Side-chain edits to a minibinder against a Nonomuraea DUF3168 protein

The target is a DUF3168 domain-containing protein from Nonomuraea, possibly a single domain of it. Its sequence: MTWLDSRPLVNAIIAVVDAALPNTIGVYWGGAPQGVAVPYAVLYPDVGMESPADRSLSDDVPNDLLFQVTSVGSTAEQAVLVADKVAAALLDAVPAVAGRRVRPIRHEGSQPVRRDDVSTELFFATAQFLARSEAA

The starting design is a 67-residue minibinder: MKRRLSPEELERHVERMERRAEAVRRRGGSNEDLNREFDRFIREEGEDVDEDSLLEISVEFNEFKRR

Computed backbone of the complex, before any changes:
């Protein structure tokens, strides 16, 4: 029995988002570098295999990867523009991962744009997605 | 359905955006005033503009604020 490595799927998802954004707008895993130019997006994958029932089974069981994308702008409109592009790119996307059959990505939720309480010059909008996959 | 802007159309949008932002700055407007003007510009001038062009305009506005 082999524990599923989620890194190839996360990288494939990042590639989908990165391809949908202008080259001047970065997509980052788990946090943006200090001083990075606004606007940008950050992907926060839940690196655990989310379902406890799925962890008790063989790797031929569907694997669920929940992840969040935070879209950041210096105005509310900028953050929303990034968030709209991200959602359009991810909804029903089928990332290519060797050895996996990935189902179309689903939208799980979103939160309205908000000003950052600490960096008050920044606005962000968050959305949650699900990438389900199985052995091909 | 939104159209992708030509390079010339994009340049004109950026010039209009920068003119509106300059007027706010000349009146002594704050960064918050600039941000509100940018958001108004997007709502007024960007309705039929593709999102990639709007994001490029956003990058140009962020550069303007740093000048």
């Amino acid at each position: 029995m082999t524990w599923l490595d989620s890194r190839p799927l996360v990288n494939a998802i990042i590639a989908v988002v990165d391809a949908a954004l202008p080259n001047t707008i970065g997509v980052y895993w788990g946090g943006a570098p200090q001083g990075v130019a606004v606007p940008y997006a950050v992907l926060y994958p839940d690196v655990g295999m989310e379902s406890p029932a799925d962890r008790s089974l063989s790797d031929d069981v569907p694997n669920d990867l929940l992840f969040q994308v935070t879209s950041v702008g210096s105005t509310a409109e900028q953050a929303v523009l990034v968030a709209d592009k991200v959602a359009a790119a991810l909804l029903d996307a089928v990332p290519a991962v060797a050895g996996r059959r990935v189902r179309p990505i689903r939208h799980e939720g979103s939160q309205p744009v908000r000003r950052d309480d600490v960096s008050t010059e920044l606005f962000f909008a968050t959305a949650q997605f699900l990438a389900r996959s199985e052995a091909a | 359905m939104k159209r992708r802007l030509s390079p010339e159309e994009l340049e004109r949008h950026v010039e209009r955006m920068e003119r509106r932002a300059e007027a706010v700055r000349r009146r002594g407007g704050s960064n918050e005033d600039l941000n509100r003007e940018f958001d108004r510009f997007i709502r007024e001038e960007g309705e039929d503009v593709d999102e990639d062009s709007l994001l490029e305009i956003s990058v140009e506005f962020n550069e303007f604020k740093r000048r």

The site centres on a target helix bearing Glu77, Gln78, Leu81, Val82, Asp84 and Lys85. Loop residues Pro22 and Ile25 join Leu81 and Val82 in a hydrophobic patch, while Ser74 and Thr75 offer hydrogen bonds just ahead of the helix. The binder meets this surface with its second and third helices.

All structures and outcomes here are computed predictions, and none comes from an assay. Each variant edits the binder and is compared with the working design, meaning the best one so far.

Variant 1 has lysine in place of Arg43, valine in place of Glu51, alanine in place of Asp52 and tryptophan in place of Lys65. The modelled interaction gets much weaker, with no reliable placement for the binder. Alanine cannot keep Asp52's salt bridge to target Lys85, and Lys65's hydrogen bond to target Ser74 is also at risk, but no single edit can be blamed.

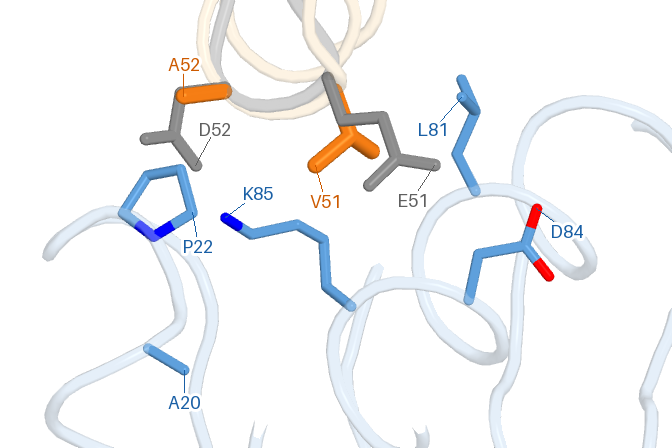
Valine in place of Glu51 and alanine in place of Asp52, overlaid on the earlier pose near target Leu81, Asp84 and Lys85, with old side chains gray, new ones orange and target residues blue. The close-ups each come from a single predicted structure, whose polar contacts are dashed; the text follows the consensus of the predictions, so the two can differ.

Variant 2 puts tyrosine in place of Phe38, in the second helix, and is far inferior by the score. Both rings lie against target Thr75 and Gln78, while packing on target Lys85 passes from binder Glu51 to Leu55. These contacts do not explain the drop. Possibly the added hydroxyl is buried without a partner.

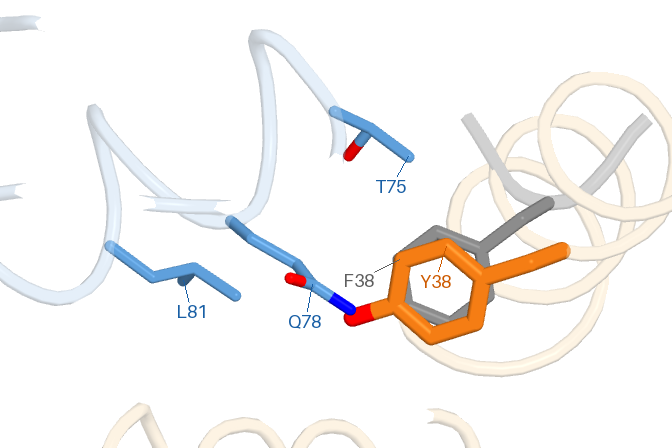
Tyrosine in place of Phe38, beside target Thr75, Gln78 and Leu81.

Variant 3, with aspartate in place of Phe61 in the third helix, is predicted to be strongly deleterious. The phenylalanine only grazes target Thr75 and Gln78, yet the variant has no dependable docking. The ring may support the binder's own helix packing, or a charge may be poorly tolerated here.

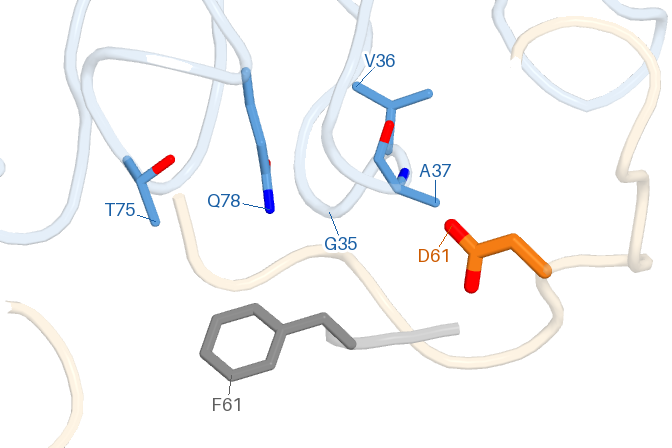
Aspartate in place of Phe61, overlaid on the earlier pose near target Thr75 and Gln78.

Variant 4 combines serine in place of Asp39 with aspartate in place of Glu51. Predicted binding weakens sharply, and the complex becomes uncertain. Asp39 hydrogen-bonds to target Thr75 and rests against Glu77, which serine may be too short to do. Aspartate at 51 meanwhile retains the negative charge that sits near target Asp84.

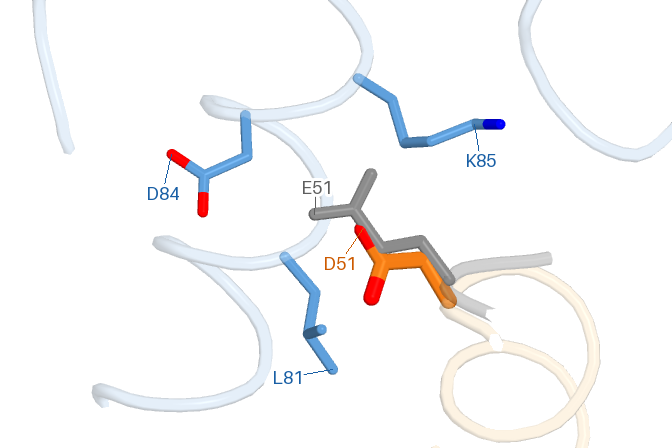
Aspartate in place of Glu51, with target Leu81, Asp84 and Lys85.

Variant 5 carries leucine in place of Glu32 and tyrosine in place of Ile42. By the score it is much inferior, and its contacts cannot be assigned. Leucine cannot form Glu32's salt bridge to target Arg115, and tyrosine may crowd a spot where isoleucine just brushes target Glu77.

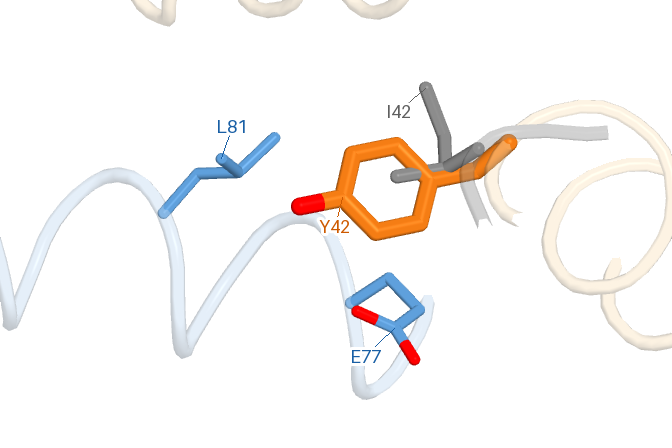
Tyrosine in place of Ile42, near target Glu77 and Leu81.

Variant 6 has aspartate in place of Glu32 and isoleucine in place of Glu51. The modelled interaction gets stronger. The shorter acid keeps the salt bridge to target Arg115. Ile51 packs against target Asp84 and Lys85, and binder Leu55 now reaches that lysine too. Relief of repulsion between Glu51 and target Asp84 is a plausible cause, although neither edit is tested alone. Both enter the working design.

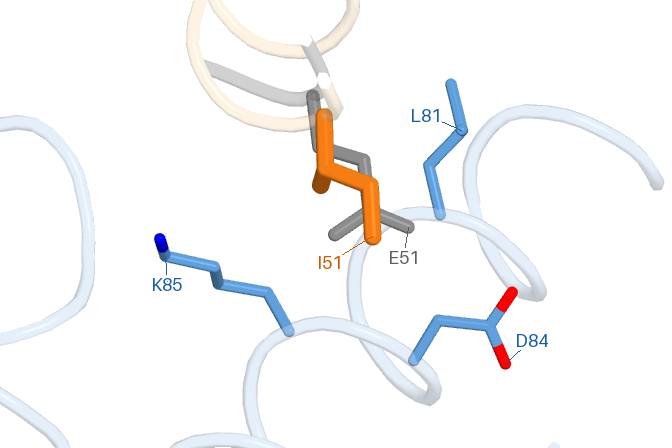
Isoleucine in place of Glu51, with target Leu81, Asp84 and Lys85.

Variant 7, asparagine in place of Glu63, is predicted to be roughly neutral. Neither side chain holds a steady contact with the target from this third-helix position, so its charge seems to matter little. The edit is not kept.

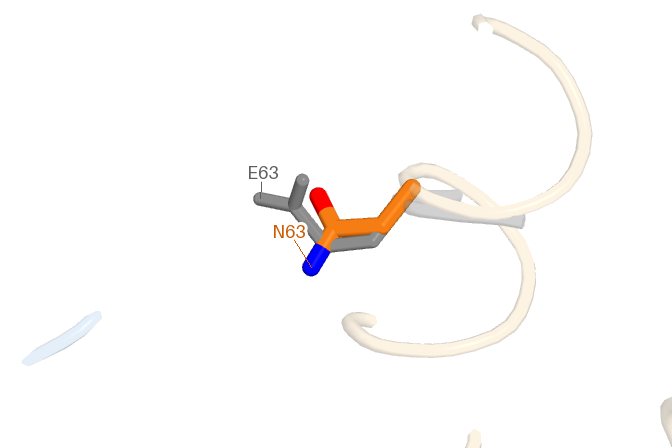
Asparagine in place of Glu63, with no target residue close enough to draw.

Variant 8 brings asparagine in place of Phe38, tyrosine in place of Ile42, glutamate in place of Asp52 and serine in place of Lys65. The set is predicted to be highly deleterious, leaving no trustworthy pose. It removes the ring lying on target Thr75 and Gln78 and alters the partners of target Lys85 and Ser74. Any of the edits could contribute.

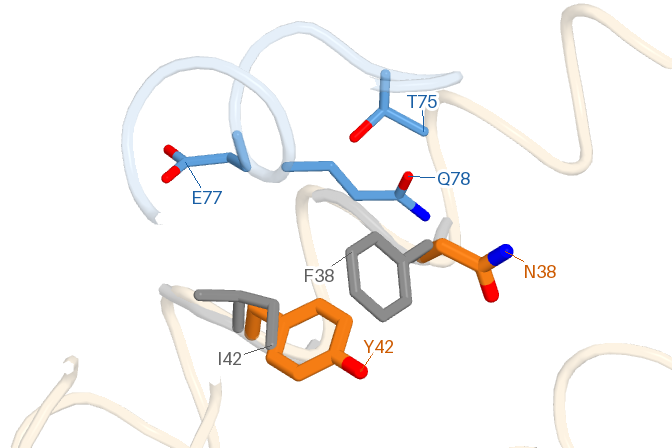
Asparagine in place of Phe38 and tyrosine in place of Ile42, overlaid on the earlier pose near target Thr75, Glu77 and Gln78.

Variant 9 puts histidine in place of Met1, and the modelled interaction is essentially unchanged. This terminal loop position makes no lasting target contact with either residue. The working design keeps methionine.

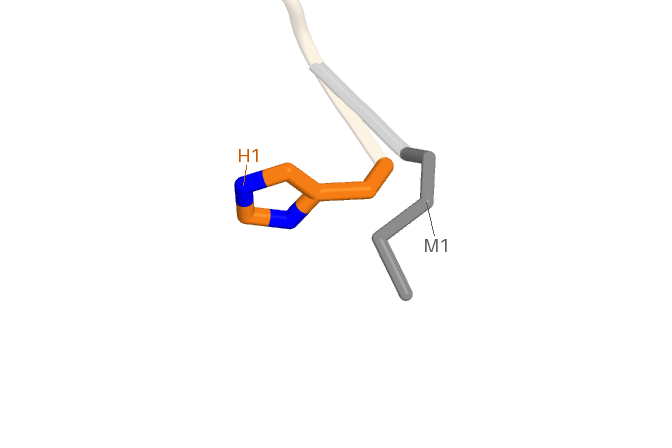
Histidine in place of Met1, with no target residue within drawing range.

Variant 10 has threonine in place of Asp52, asparagine in place of both Ser58 and Phe61, and isoleucine in place of Asn62. It is far inferior by the score and cannot be placed with confidence. Asn62 hydrogen-bonds to target Ser74, Gln78 and the Val38 backbone, which an isoleucine side chain cannot do. Threonine also lacks the charge that pairs with target Lys85, so several losses probably add up.

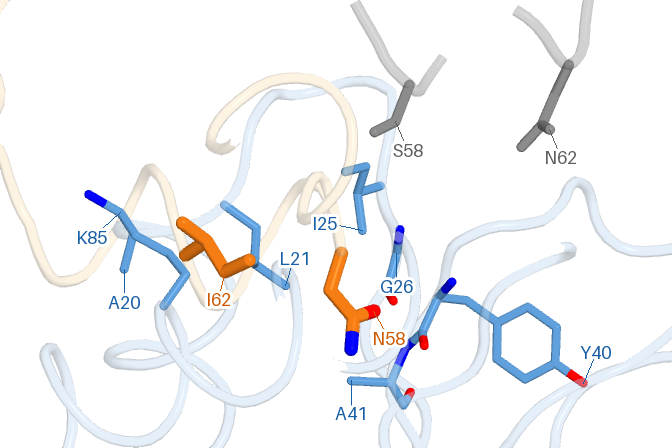
Isoleucine in place of Asn62 and asparagine in place of Ser58, overlaid on the earlier pose, with target residues including Ile25, Tyr40 and Lys85.

Variant 11 uses leucine in place of Phe38, serine in place of Asp39, isoleucine in place of Arg43 and methionine in place of Phe61. The modelled interaction becomes far weaker, and its geometry is unclear. All four original residues touch target Thr75, Glu77 or Gln78, though Arg43 and Phe61 do so only lightly. Reshaping them together may spoil the fit around the start of the target helix.

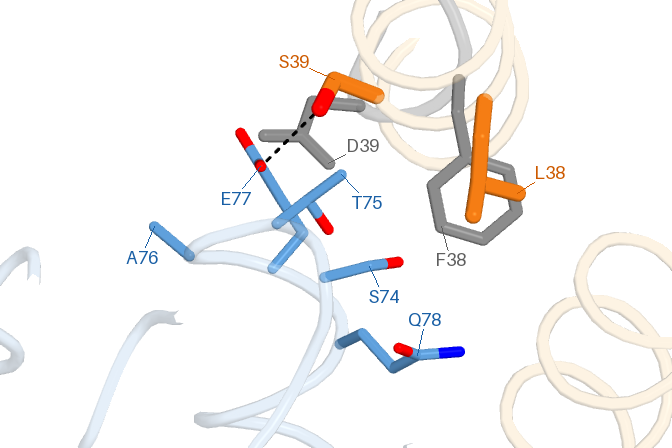
Serine in place of Asp39 and leucine in place of Phe38, beside target Ser74 through Gln78.

Variant 12 has arginine in place of Asn31, aspartate in place of Glu47, tyrosine in place of Phe61 and leucine in place of Lys65. It is superior by the score. Arg31 forms a salt bridge to target Glu121, where asparagine has no steady partner. Position 47 stays out of contact, Tyr61 skims target Thr75 and Gln78 as phenylalanine does, and Leu65 gives up the hydrogen bond to target Ser74.

Elsewhere, binder Ile42 settles against target Glu77, binder Ile51 meets target Leu81, and the backbone of binder Ser58 hydrogen-bonds to target Gln78, which loses its packing with binder Phe38. The new salt bridge is an attractive explanation, but it is not isolated. All four edits are carried forward.

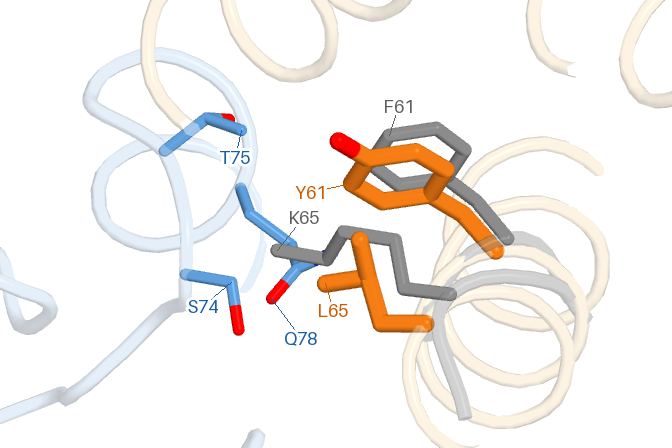
Tyrosine in place of Phe61 and leucine in place of Lys65, near target Ser74, Thr75 and Gln78.

Variant 13 pairs aspartate in place of Arg31 with isoleucine in place of Leu55, and predicted binding gets much weaker. The charge reversal removes the bridge to target Glu121. Ile55 still touches target Pro22, Leu81 and Lys85 but misses Ile25 and Val82, suggesting that a side chain branched nearer the backbone fills the patch less well. Binder Ile42 also parts from target Glu77, and binder Val59 from target Thr24. Either edit could account for the drop.

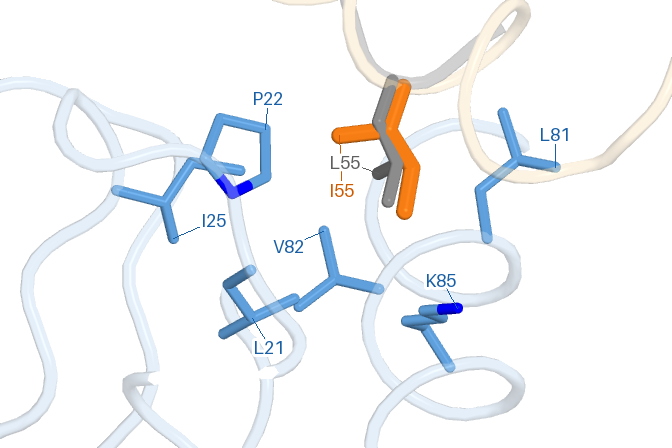
Isoleucine in place of Leu55, among target Pro22, Ile25, Leu81, Val82 and Lys85.

Variant 14, aspartate in place of Asn35 in the second helix, is predicted to be strongly deleterious. Contact with target Thr75 survives and binder Phe38 regains target Gln78, but the hydrogen bond to the target's Ser74 backbone disappears. The amide probably donates to a backbone carbonyl there. A carboxylate has a similar shape but no hydrogen to donate.

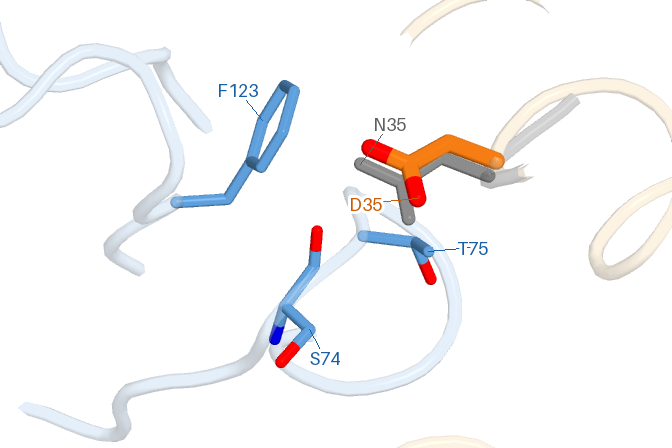
Aspartate in place of Asn35, with target Ser74, Thr75 and Phe123.

Variant 15 has asparagine in place of Arg31 and serine in place of Phe38. The score rates it far inferior, and no convincing complex emerges. Asparagine lacks the charge to pair with target Glu121, and serine is too small to cover target Thr75 as the ring does. The two effects cannot be separated.

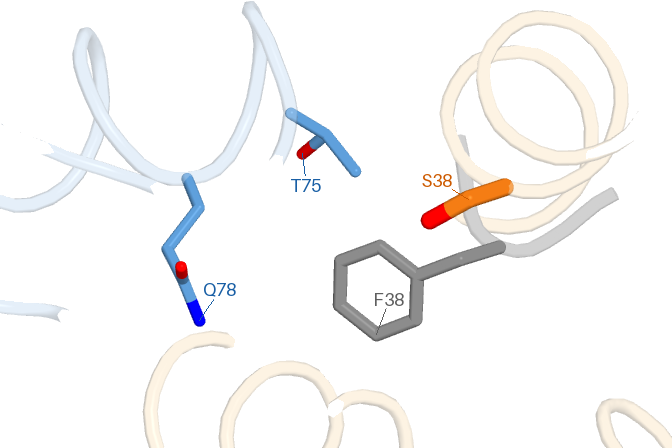
Serine in place of Phe38, beside target Thr75 and Gln78.

Variant 16 puts tyrosine in place of Gly46, and the modelled interaction gets stronger. Glycine makes no steady target contact, whereas the ring lies against target Leu81. Binder Ile42 joins it there, binder Phe38 recovers target Gln78, and binder Asp39 adds a hydrogen bond to the target's Glu77 backbone. Binder Ile51 and Val59 lose their packing with target Asp84 and Thr24 respectively, and binder Ser58 loses its backbone hydrogen bond. Fuller burial of target Leu81 likely outweighs this, and replacing glycine may also steady the second helix. Tyr46 joins the working design.

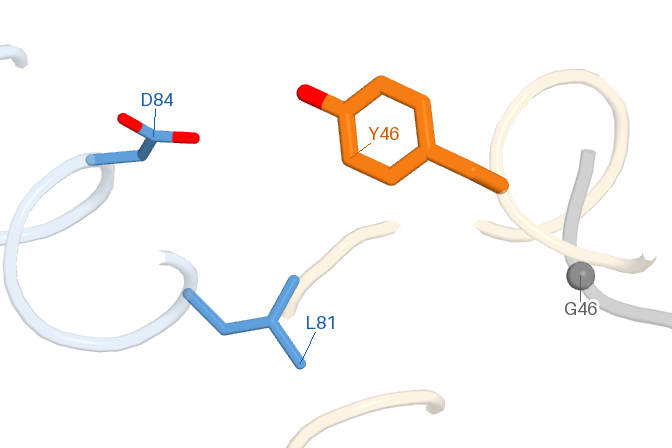
Tyrosine in place of Gly46, near target Leu81 and Asp84.

Variant 17 has methionine in place of Leu55 and glutamine in place of Asn62. Together they are predicted to be highly deleterious. Methionine touches the same target residues as leucine. Glutamine keeps the hydrogen bonds to target Ser74 and Gln78 but loses the one to the Val38 backbone. Binder Arg31 separates from target Glu121 and binder Phe38 from target Gln78, although binder Ile51 regains target Asp84 and binder Ser58 hydrogen-bonds to target Gln78. One or both of the longer side chains may nudge the binder out of position.

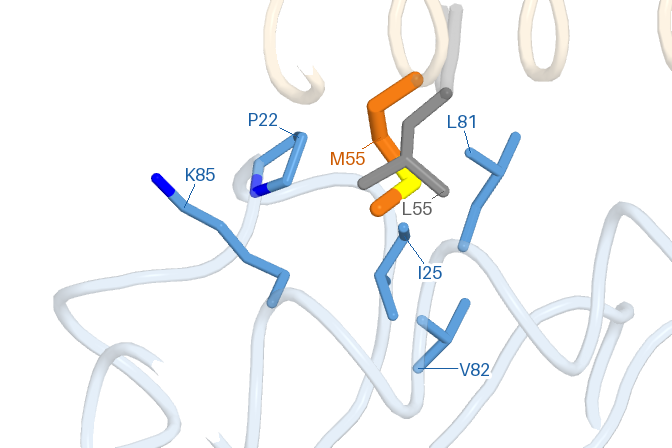
Methionine in place of Leu55, among target Pro22, Ile25, Leu81, Val82 and Lys85.

The best design overall is variant 16, which is far superior to the start by the score and has a confidently predicted interface. It carries Arg31, Asp32, Tyr46, Asp47, Ile51, Tyr61 and Leu65. Its sequence: MKRRLSPEELERHVERMERRAEAVRRRGGSRDDLNREFDRFIREEYDDVDIDSLLEISVEYNEFLRR

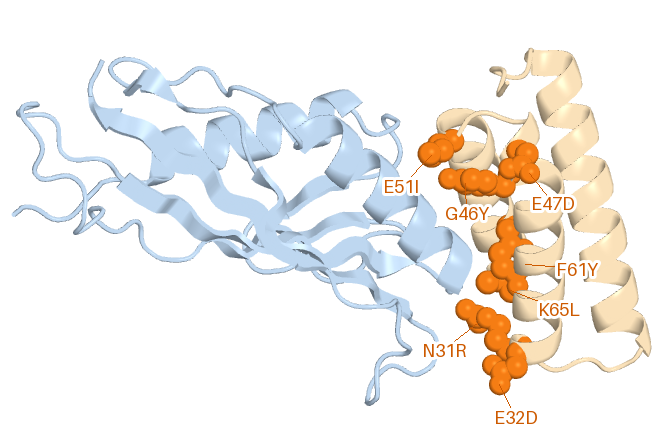
The final complex, with the target pale blue, the binder pale orange and side chains that differ from the start as orange spheres.

The predictions favor a binder that covers target Leu81 with hydrophobic or aromatic side chains, here Ile42, Tyr46, Ile51, Leu54 and Leu55, with Leu55 extending to target Pro22, Ile25 and Val82. Around target Ser74 through Gln78, they favor a close fit from the binder: asparagines at 35 and 62 for hydrogen bonds to the target backbone, aspartate at 39, phenylalanine at 38 and an aromatic ring at 61. Complementary charges complete the modelled interface, with binder Arg31, Asp32, Arg43 and Asp52 facing target Glu121, Arg115, Glu77 and Lys85 respectively.

Single edits argue against aspartate at binder positions 35 and 61, and against tyrosine at 38. Combined edits suggest, less firmly, avoiding an acid at 51, the loss of salt bridges, and even conservative replacements for Leu55 or Asn62.